Side-chain swaps in a minibinder against a peptidase M15A domain protein

The target is the peptidase M15A C-terminal domain-containing protein from Actinomadura sp. WMMB 499.

Target sequence: MRLEHEFVTNVLRSRDIEWRSTGNCSDREKPTCTSFSGLRWTTLEGLLRFADESGCRIVVTGGTERGHAPGPHSHYNGYKIDIAPNRCVDGEIEGYDREGVRGDGAKLYRSPQGGLYARESDHWDITYT

Starting binder sequence: MKKFSELSDEEQDEFIRLLQRIGDHAEKNEDSELLAIVSADVLVPNLEGLQEIWEKIKKEEEQ

Predicted complex (target, then binder):
């Protein structure tokens, strides 16, 4: 059930979904890279469904690379993906059911499909389980 | 239409493996039409359809 980086990037490209890294790299073991190696199928499915339903321009800024919070439903374990905020993305997510505020102050929204969207300082942190 | 979660563990593994192989083939051959099929199957799995596509790819490579 784990995906390969190259496959994920091919699918993203076919749908005009961009991905970027601070370090311009894809090494999963480096926190400045963006990697999709080890991404869960459900996480990819959730991202693609959001893209289709919202029609928004999407830029992925975080995947399975190291440097994120640990835990069972972590980025590294393939449960989370980060996307850049923009007016379209923000408007779509802010219309979902508000589910309170995380301990660090991030506002939480729940999509009809069960995705959990956390607004962090410079991105949306999206969890699919 | 079956959701991915409704496939058996063995079917899920085969589906992912095939989808990735076909996707790699499509990308290498600049076959945008086939890559679109691969991308659509992420949301609407069709394991039997992918098996048929892969058999055709294998036959073409034997020639």
């Amino acid at each position: 059930m784990r995906l390969e980086h190259e496959f994920v990037t091919n699918v993203l490209r076919s749908r005009d979904i961009e991905w970027r890294s601070t370090g311009n790299c894809s090494d999963r073991e480096k926190p400045t890279c963006t990697s999709f190696s080890g991404l869960r199928w459900t996480t990819l499915e959730g991202l693609l469904r959001f893209a289709d339903e919202s029609g928004c321009r999407i830029v992925v800024t975080g995947g399975t690379e190291r440097g994120h919070a640990p835990g069972p439903h972590s980025h590294y374990n393939g449960y989370k993906i980060d996307i850049a905020p923009n007016r379209c993305v923000d408007g779509e997510i802010e219309g979902y059911d508000r589910e309170g505020v995380r301990g660090d102050g991030a506002k939480l929204y729940r999509s009809p499909q069960g995705g959990l969207y956390a607004r962090e300082s410079d991105h949306w942190d999206i969890t699919y389980t | 239409m079956k959701k991915f979660s409704e496939l058996s563990d063995e079917e899920q593994d085969e589906f992912i493996r095939l989808l990735q192989r076909i996707g790699d083939h499509a990308e290498k051959n600049e076959d945008s039409e086939l890559l679109a099929i691969v991308s659509a199957d992420v949301l609407v799995p069709n394991l039997e359809g992918l098996q048929e596509i892969w058999e055709k790819i294998k036959k073409e490579e034997e020639q």

Every structure and effect described here comes from computational prediction of the interface, not from measurement.

1. What happens when G23S/G49K replaces glycines in the binder's first and third helices? Prediction: a large gain. Gly23 only grazes target Asn10, whereas Ser23 hydrogen-bonds to it and rests against target Phe7. Binder Glu27 also gains a hydrogen bond to Asn10, while Lys49 makes no lasting contact. Serine plausibly fills a small polar gap, though replacing either glycine could also steady a helix. This candidate becomes the reference, the design on which further swaps are made and judged.

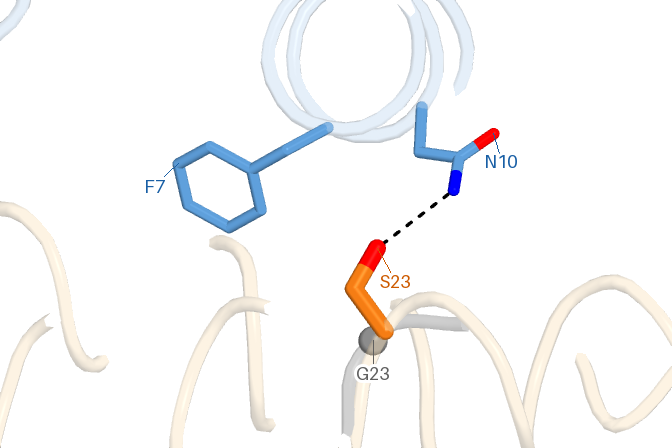
G23S beside target Phe7 and Asn10, with the old side chain gray, the new one orange and target residues blue. Dashes in these pictures mark polar contacts in a single prediction; the text counts only contacts that most of the models share.

2. How does R21Y/A36H, in helices 1 and 2, compare with that reference? Prediction: the pair is strongly damaging. Binder Arg21 forms a salt bridge with target Glu4, and neutral tyrosine offers no steady contact in its place. His36 reaches target Ser14 better than alanine does, but binder Glu27 stops packing against target Asn10. Either swap could be responsible, and neither is kept.

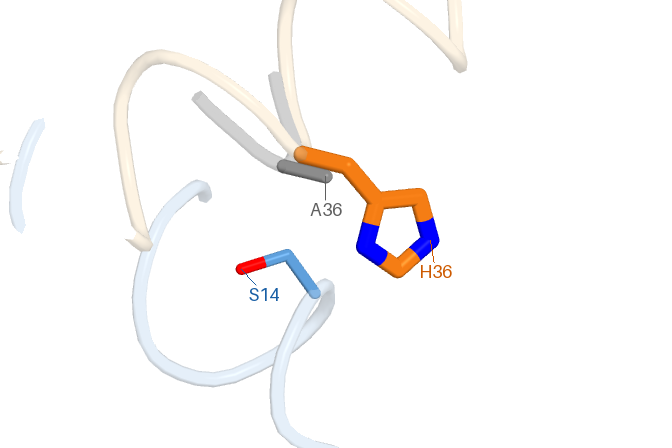
A36H next to target Ser14.

3. What does F4P/R17A do in the binder's opening loop and first helix? Prediction: a large loss, with no reliable placement of the binder. In the reference, binder Phe4 lies against target Trp41, and Arg17 only brushes target Met1. Removing an aromatic partner of the tryptophan is the likelier cause, although the swaps are not tested apart.

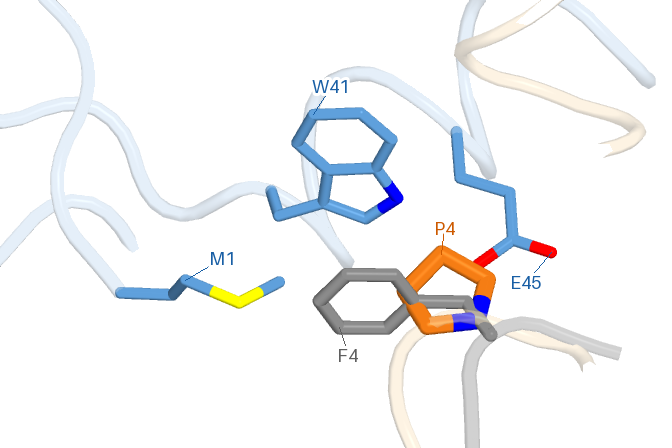
F4P with target Met1, Trp41 and Glu45.

4. How does helix 2 respond to A36G/L43D? Prediction: this candidate is severely damaging. Binder Leu43 sits against target Glu45, Leu48 and Arg49. Asp43 trades that packing for a salt bridge with target Arg15, but also comes near the negative charge of target Asp52. Repulsion and lost hydrophobic contact may outweigh the new bridge, and Gly36 may loosen the helix.

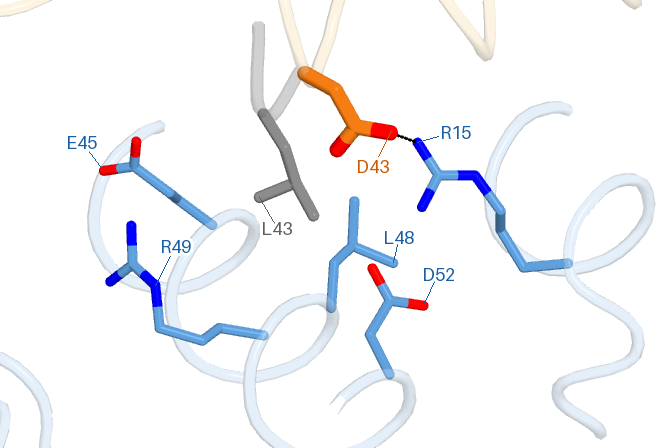
L43D among target Arg15, Glu45, Leu48, Arg49 and Asp52.

5. What follows from S23P/E27F, both in helix 1? Prediction: a heavy loss, and the binding arrangement becomes uncertain. The swaps remove the binder side chains that hydrogen-bond to target Asn10, and neither replacement can make those bonds. Proline also lacks the backbone amide hydrogen that a helix relies on, so it may distort this stretch.

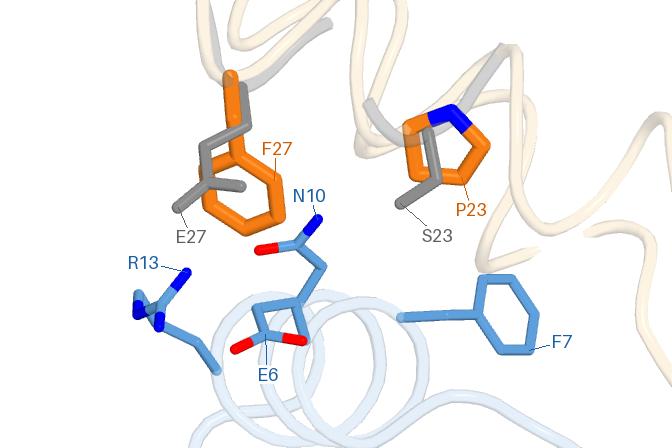
S23P/E27F overlaid on the reference pose, near target Glu6, Phe7, Asn10 and Arg13.

6. Where does S39T/D41L, in helix 2, leave the design? Prediction: the pair is advantageous. Binder Ser39 hydrogen-bonds to target Arg15, whereas Thr39 bonds to target Ser14 and packs against Val11 and Arg15. Threonine keeps a hydroxyl and adds a methyl group, which seems to suit this partly nonpolar patch. Binder Leu41 only skims target Trp41 but may contribute, and binder Leu43 gains a backbone hydrogen bond with target Arg49. Both swaps enter the reference.

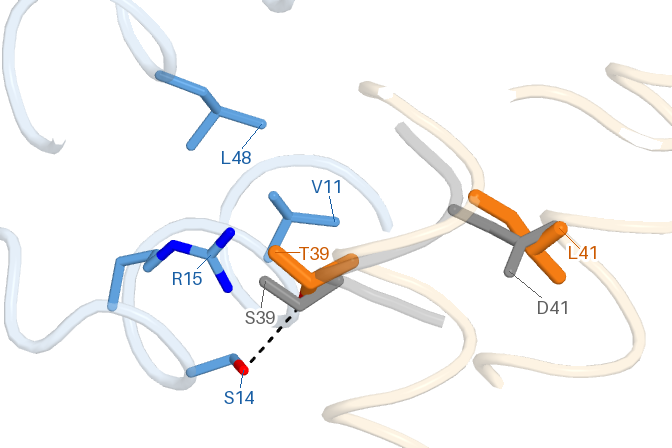
S39T/D41L with target Val11, Ser14, Arg15 and Leu48.

7. What if helix 1 takes L19T/R21E/S23K/E27R all at once? Prediction: a large loss, leaving no dependable model of the complex. The reference suggests several causes. Binder Leu19 gives target Phe7 and Trp41 a nonpolar surface that threonine would shrink, and Glu21 would put a like charge near target Glu4. Long, positive side chains also replace the binder's hydrogen-bonding partners for target Asn10.

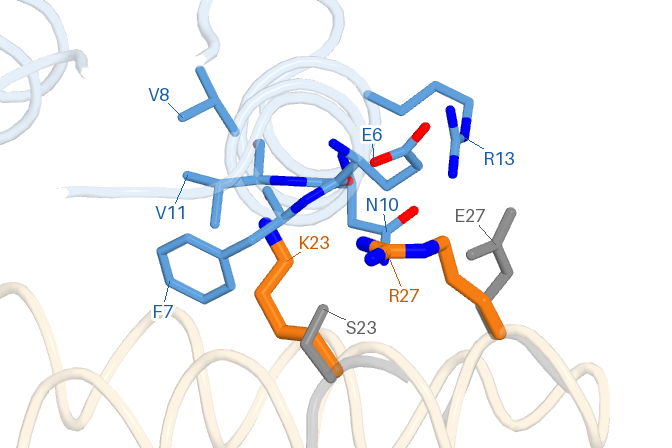
S23K/E27R superimposed on the reference pose, with nearby target residues including Phe7, Asn10 and Arg13.

8. How does F4Q/F15L/E27P/A36I fare, spread over the opening loop and first two helices? Prediction: it is highly damaging. Binder Gln4 hydrogen-bonds to target Glu45 but gives up the phenylalanine's contact with target Trp41, which Leu15 still reaches. Pro27 loses hold of target Asn10 and may bend helix 1, while Ile36 finds no stable partner. The new polar contact apparently cannot make up for the rest.

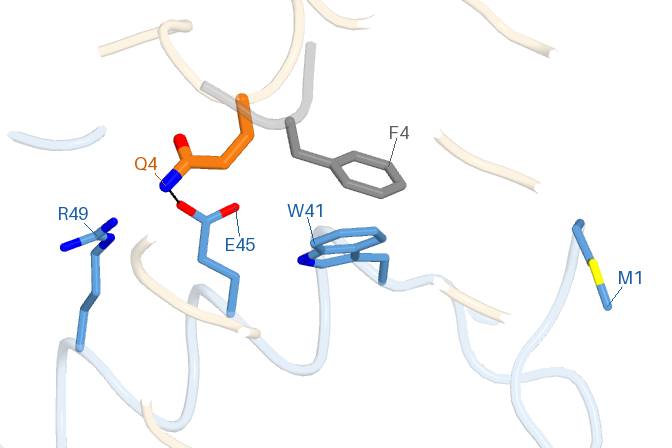
F4Q near target Met1, Trp41, Glu45 and Arg49.

9. What comes of S23L/V38L, which adds a leucine to each of the first two helices? Prediction: a steep loss, with the binder's position unresolved. Binder Ser23 and Val38 both touch target Phe7 in the reference. Larger side chains may crowd that ring, and leucine cannot reproduce the serine's hydrogen bond to target Asn10.

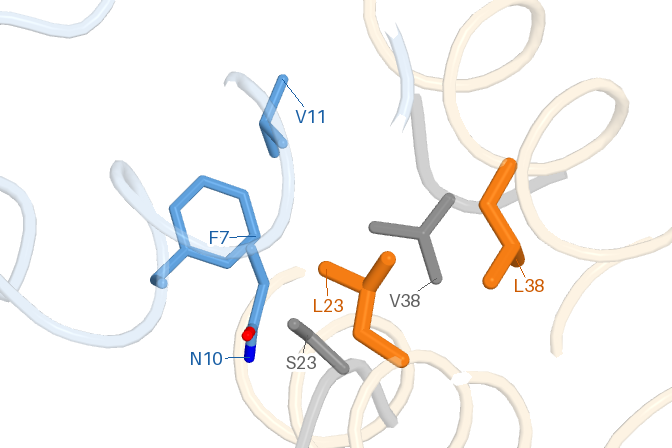
S23L/V38L with target Phe7, Asn10 and Val11.

10. What is the effect of Q20Y/V42T, in helices 1 and 2? Prediction: the swaps are strongly damaging, and no trustworthy pose emerges. Binder Gln20 lies along target Leu3, Glu4 and Phe7 and hydrogen-bonds to the Glu4 backbone. Binder Val42 nestles among target Trp41, Leu44, Glu45 and Leu48. Threonine has valine's shape, but its hydroxyl may be costly to bury there, and tyrosine may be too bulky at position 20.

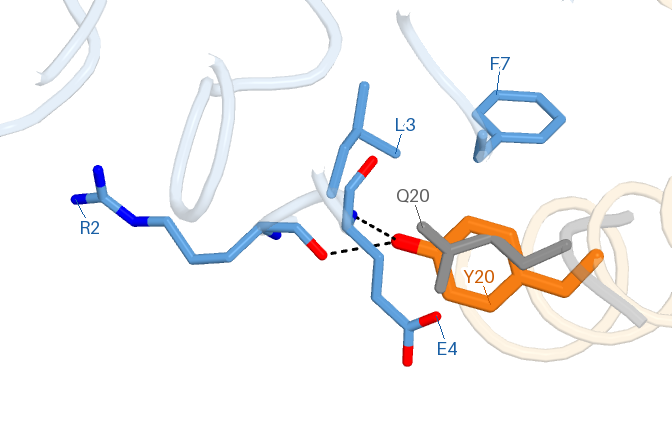
Q20Y beside target Arg2, Leu3, Glu4 and Phe7.

11. How do the aromatic swaps Q12Y/L19F play out in helix 1? Prediction: a large loss, without a credible docking arrangement. Binder Gln12 has only a glancing contact with target Met1, while Leu19 fits against target Phe7 and Trp41. A rigid ring may not fit where leucine does, though an effect of Tyr12 cannot be excluded.

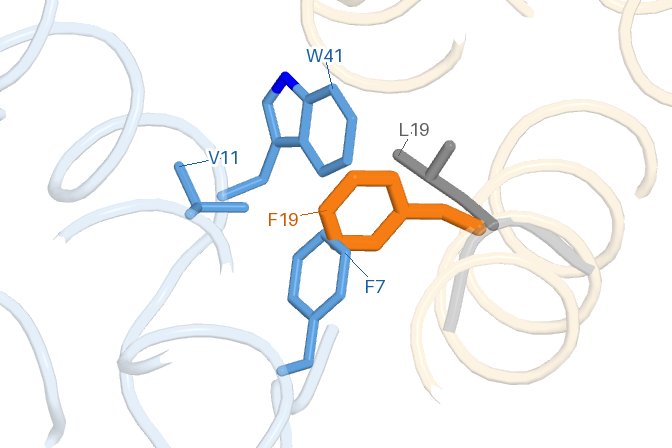
L19F placed on the reference pose, with target Phe7, Val11 and Trp41.

12. What does T39A/L43I change in helix 2? Prediction: a loss. Binder Ala39 still touches target Arg15 but lacks threonine's packing against Val11 and its hydrogen bond to Ser14. Ile43 preserves leucine's contacts with target Leu48 and Arg49, which points to position 39 as the probable cause. Farther away, binder Arg21 loses its salt bridge to target Glu4.

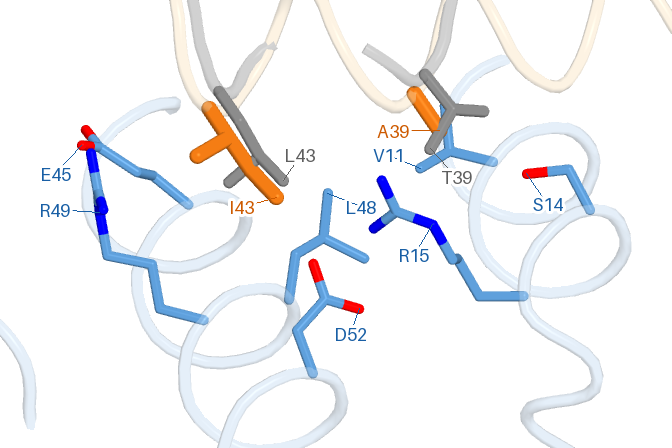
T39A/L43I with target residues including Val11, Ser14, Arg15, Leu48 and Arg49.

13. What about L7F/E27D/I37E/I57V, which alters the opening loop and all three helices? Prediction: a gain. Binder Asp27 gives up glutamate's hydrogen bond to target Asn10, but stays against that residue and forms a salt bridge with target Arg13. The shorter acid may place its charge better. The other swapped residues make no persistent target contact, though indirect effects remain possible. Binder Thr39 now also reaches target Leu48, and the bridge from binder Arg21 to target Glu4 disappears, so it seems dispensable. All four swaps join the reference.

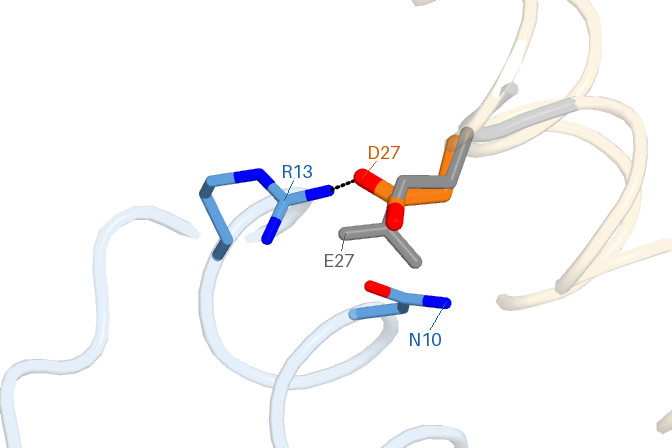
E27D beside target Asn10 and Arg13.

14. How does L19I/L35R/T39E/V42I, across helices 1 and 2, turn out? Prediction: it is severely damaging, and the binder cannot be placed with confidence. Charged side chains replace binder Leu35, which leans on target Asn10 and Ser14, and Thr39, whose target neighbours include nonpolar Val11 and Leu48. Burying those charges may be costly. The isoleucines also reshape the surface facing target Trp41, so no single swap can be blamed.

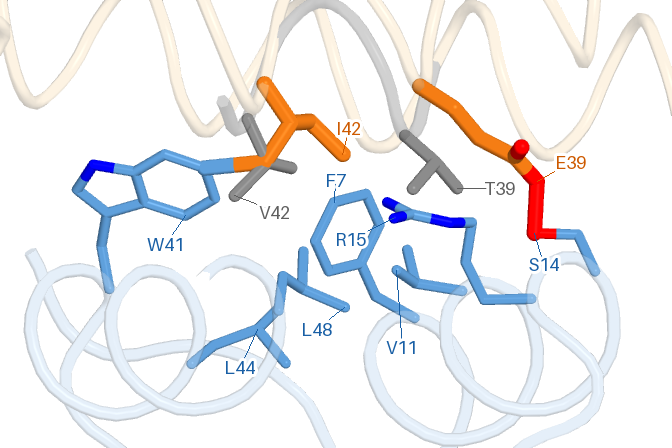
T39E/V42I among target residues including Val11, Ser14, Arg15, Trp41 and Leu48.

15. What results from D31N/T39Y/L43I/E62A, in a connecting loop and helices 2 and 3? Prediction: a large loss. Binder Tyr39 lies against target Asn10, Val11 and Ser14, without threonine's hydrogen bond or its packing against Arg15 and Leu48. Ile43 leaves target Leu48 and Arg49 and merely grazes Arg15. Since isoleucine holds those contacts in candidate 12, the bulky tyrosine may be displacing helix 2. Binder positions 31 and 62 have no steady contacts before or after.

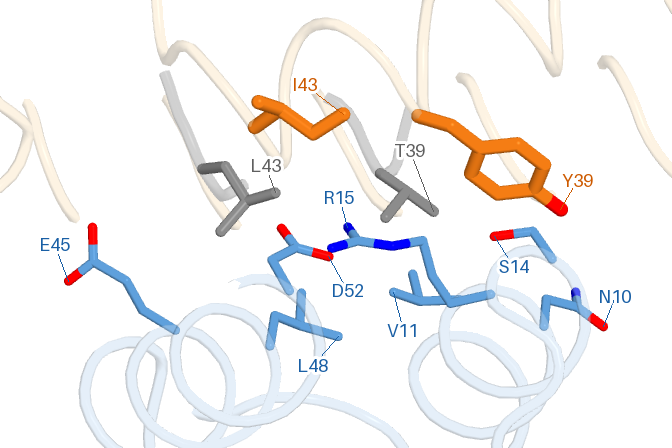
T39Y/L43I with target residues including Asn10, Val11, Ser14, Arg15 and Leu48.

16. What happens when F4Q/Q20Y pairs a loop swap with one in helix 1? Prediction: the combination is strongly damaging. The contacts explain little of this, since binder Gln4 still meets target Trp41 and Tyr20 keeps glutamine's interactions with target Glu4 and Phe7. Binder position 4 does lose target Met1, and Val42 exchanges target Glu45 for Phe7, but these changes look modest for such an effect.

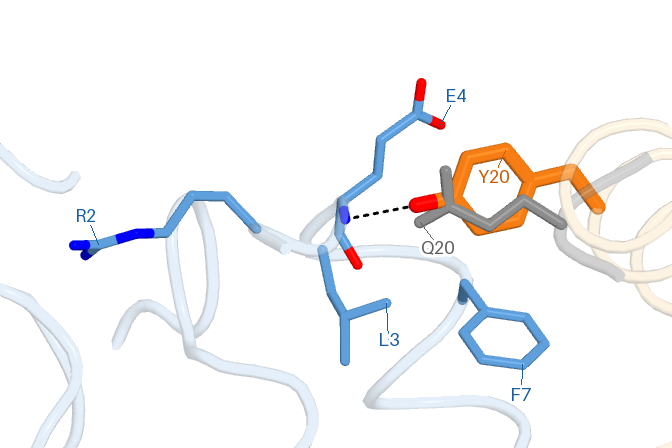
Q20Y with target Arg2, Leu3, Glu4 and Phe7.

17. Where does D27N/T39Y, in helices 1 and 2, stand against the reference? Prediction: a heavy loss. Neutral Asn27 cannot keep the salt bridge to target Arg13, and Tyr39 again lacks the hydrogen bond to target Ser14. Binder Ser23 loses its bond to target Asn10, and Leu35 parts from target Asn10 and Ser14, suggesting that the tyrosine intrudes on its neighbours.

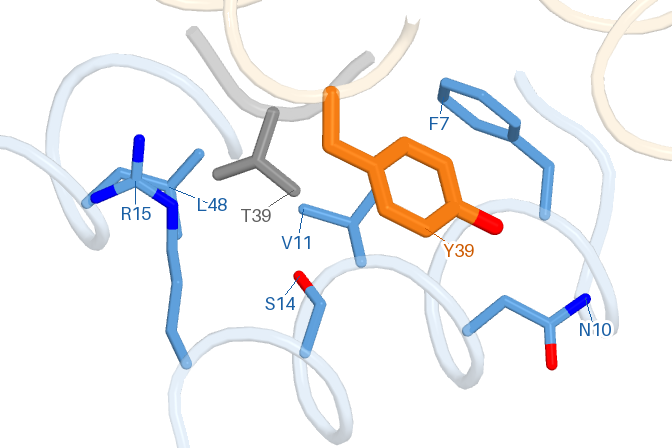
T39Y among target Phe7, Asn10, Val11, Ser14, Arg15 and Leu48.

18. What does L18I/D24A/L43I/E61K do across the three helices? Prediction: it is tolerated, with essentially no change. Binder Ala24 removes a negative charge near target Glu4, without evident net benefit. Ile43 retains the packing against target Leu48 and Arg49 and the backbone hydrogen bond, while binder positions 18 and 61 form no lasting contacts. The reference stays as it is.

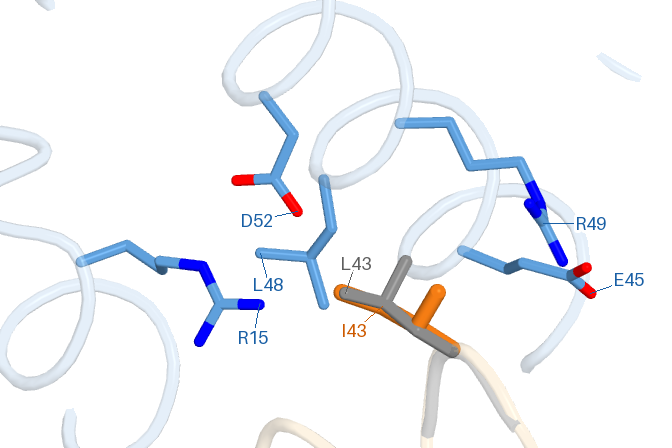
L43I near target Arg15, Glu45, Leu48, Arg49 and Asp52.

The best design overall is candidate 13, which carries L7F/G23S/E27D/I37E/S39T/D41L/G49K/I57V. It shows a large predicted gain over the start, and its interface is modelled with confidence.

Final binder sequence: MKKFSEFSDEEQDEFIRLLQRISDHADKNEDSELLAEVTALVLVPNLEKLQEIWEKVKKEEEQ

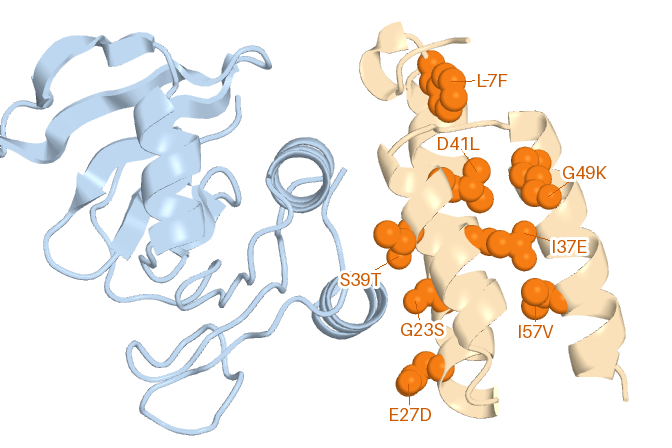
The final complex, with the target pale blue, the binder pale orange and side chains that differ from the start as orange spheres.

Against this target, the predictions favor a closely fitted hydrophobic core. Binder Phe4, Phe15, Ile16, Leu19 and Val42 gather around target Trp41, while Leu19, Gln20 and Val38 cover target Phe7. Binder position 43 suits an aliphatic side chain against target Leu48 and Arg49, either leucine or, apparently, isoleucine. Beside this core, the favored binder residues are compact and polar: serine at 23 for target Asn10, aspartate at 27 for target Arg13, and threonine at 39 for target Ser14 and Val11. Glutamine at 20 adds a hydrogen bond to the backbone of target Glu4.

The predictions disfavor bulky replacements at binder positions 20, 23 and 39, acids at 39 and 43, proline within helix 1, and changes to Phe4, Leu19 or Val42. Because every candidate combines swaps, these preferences for individual positions remain inferences.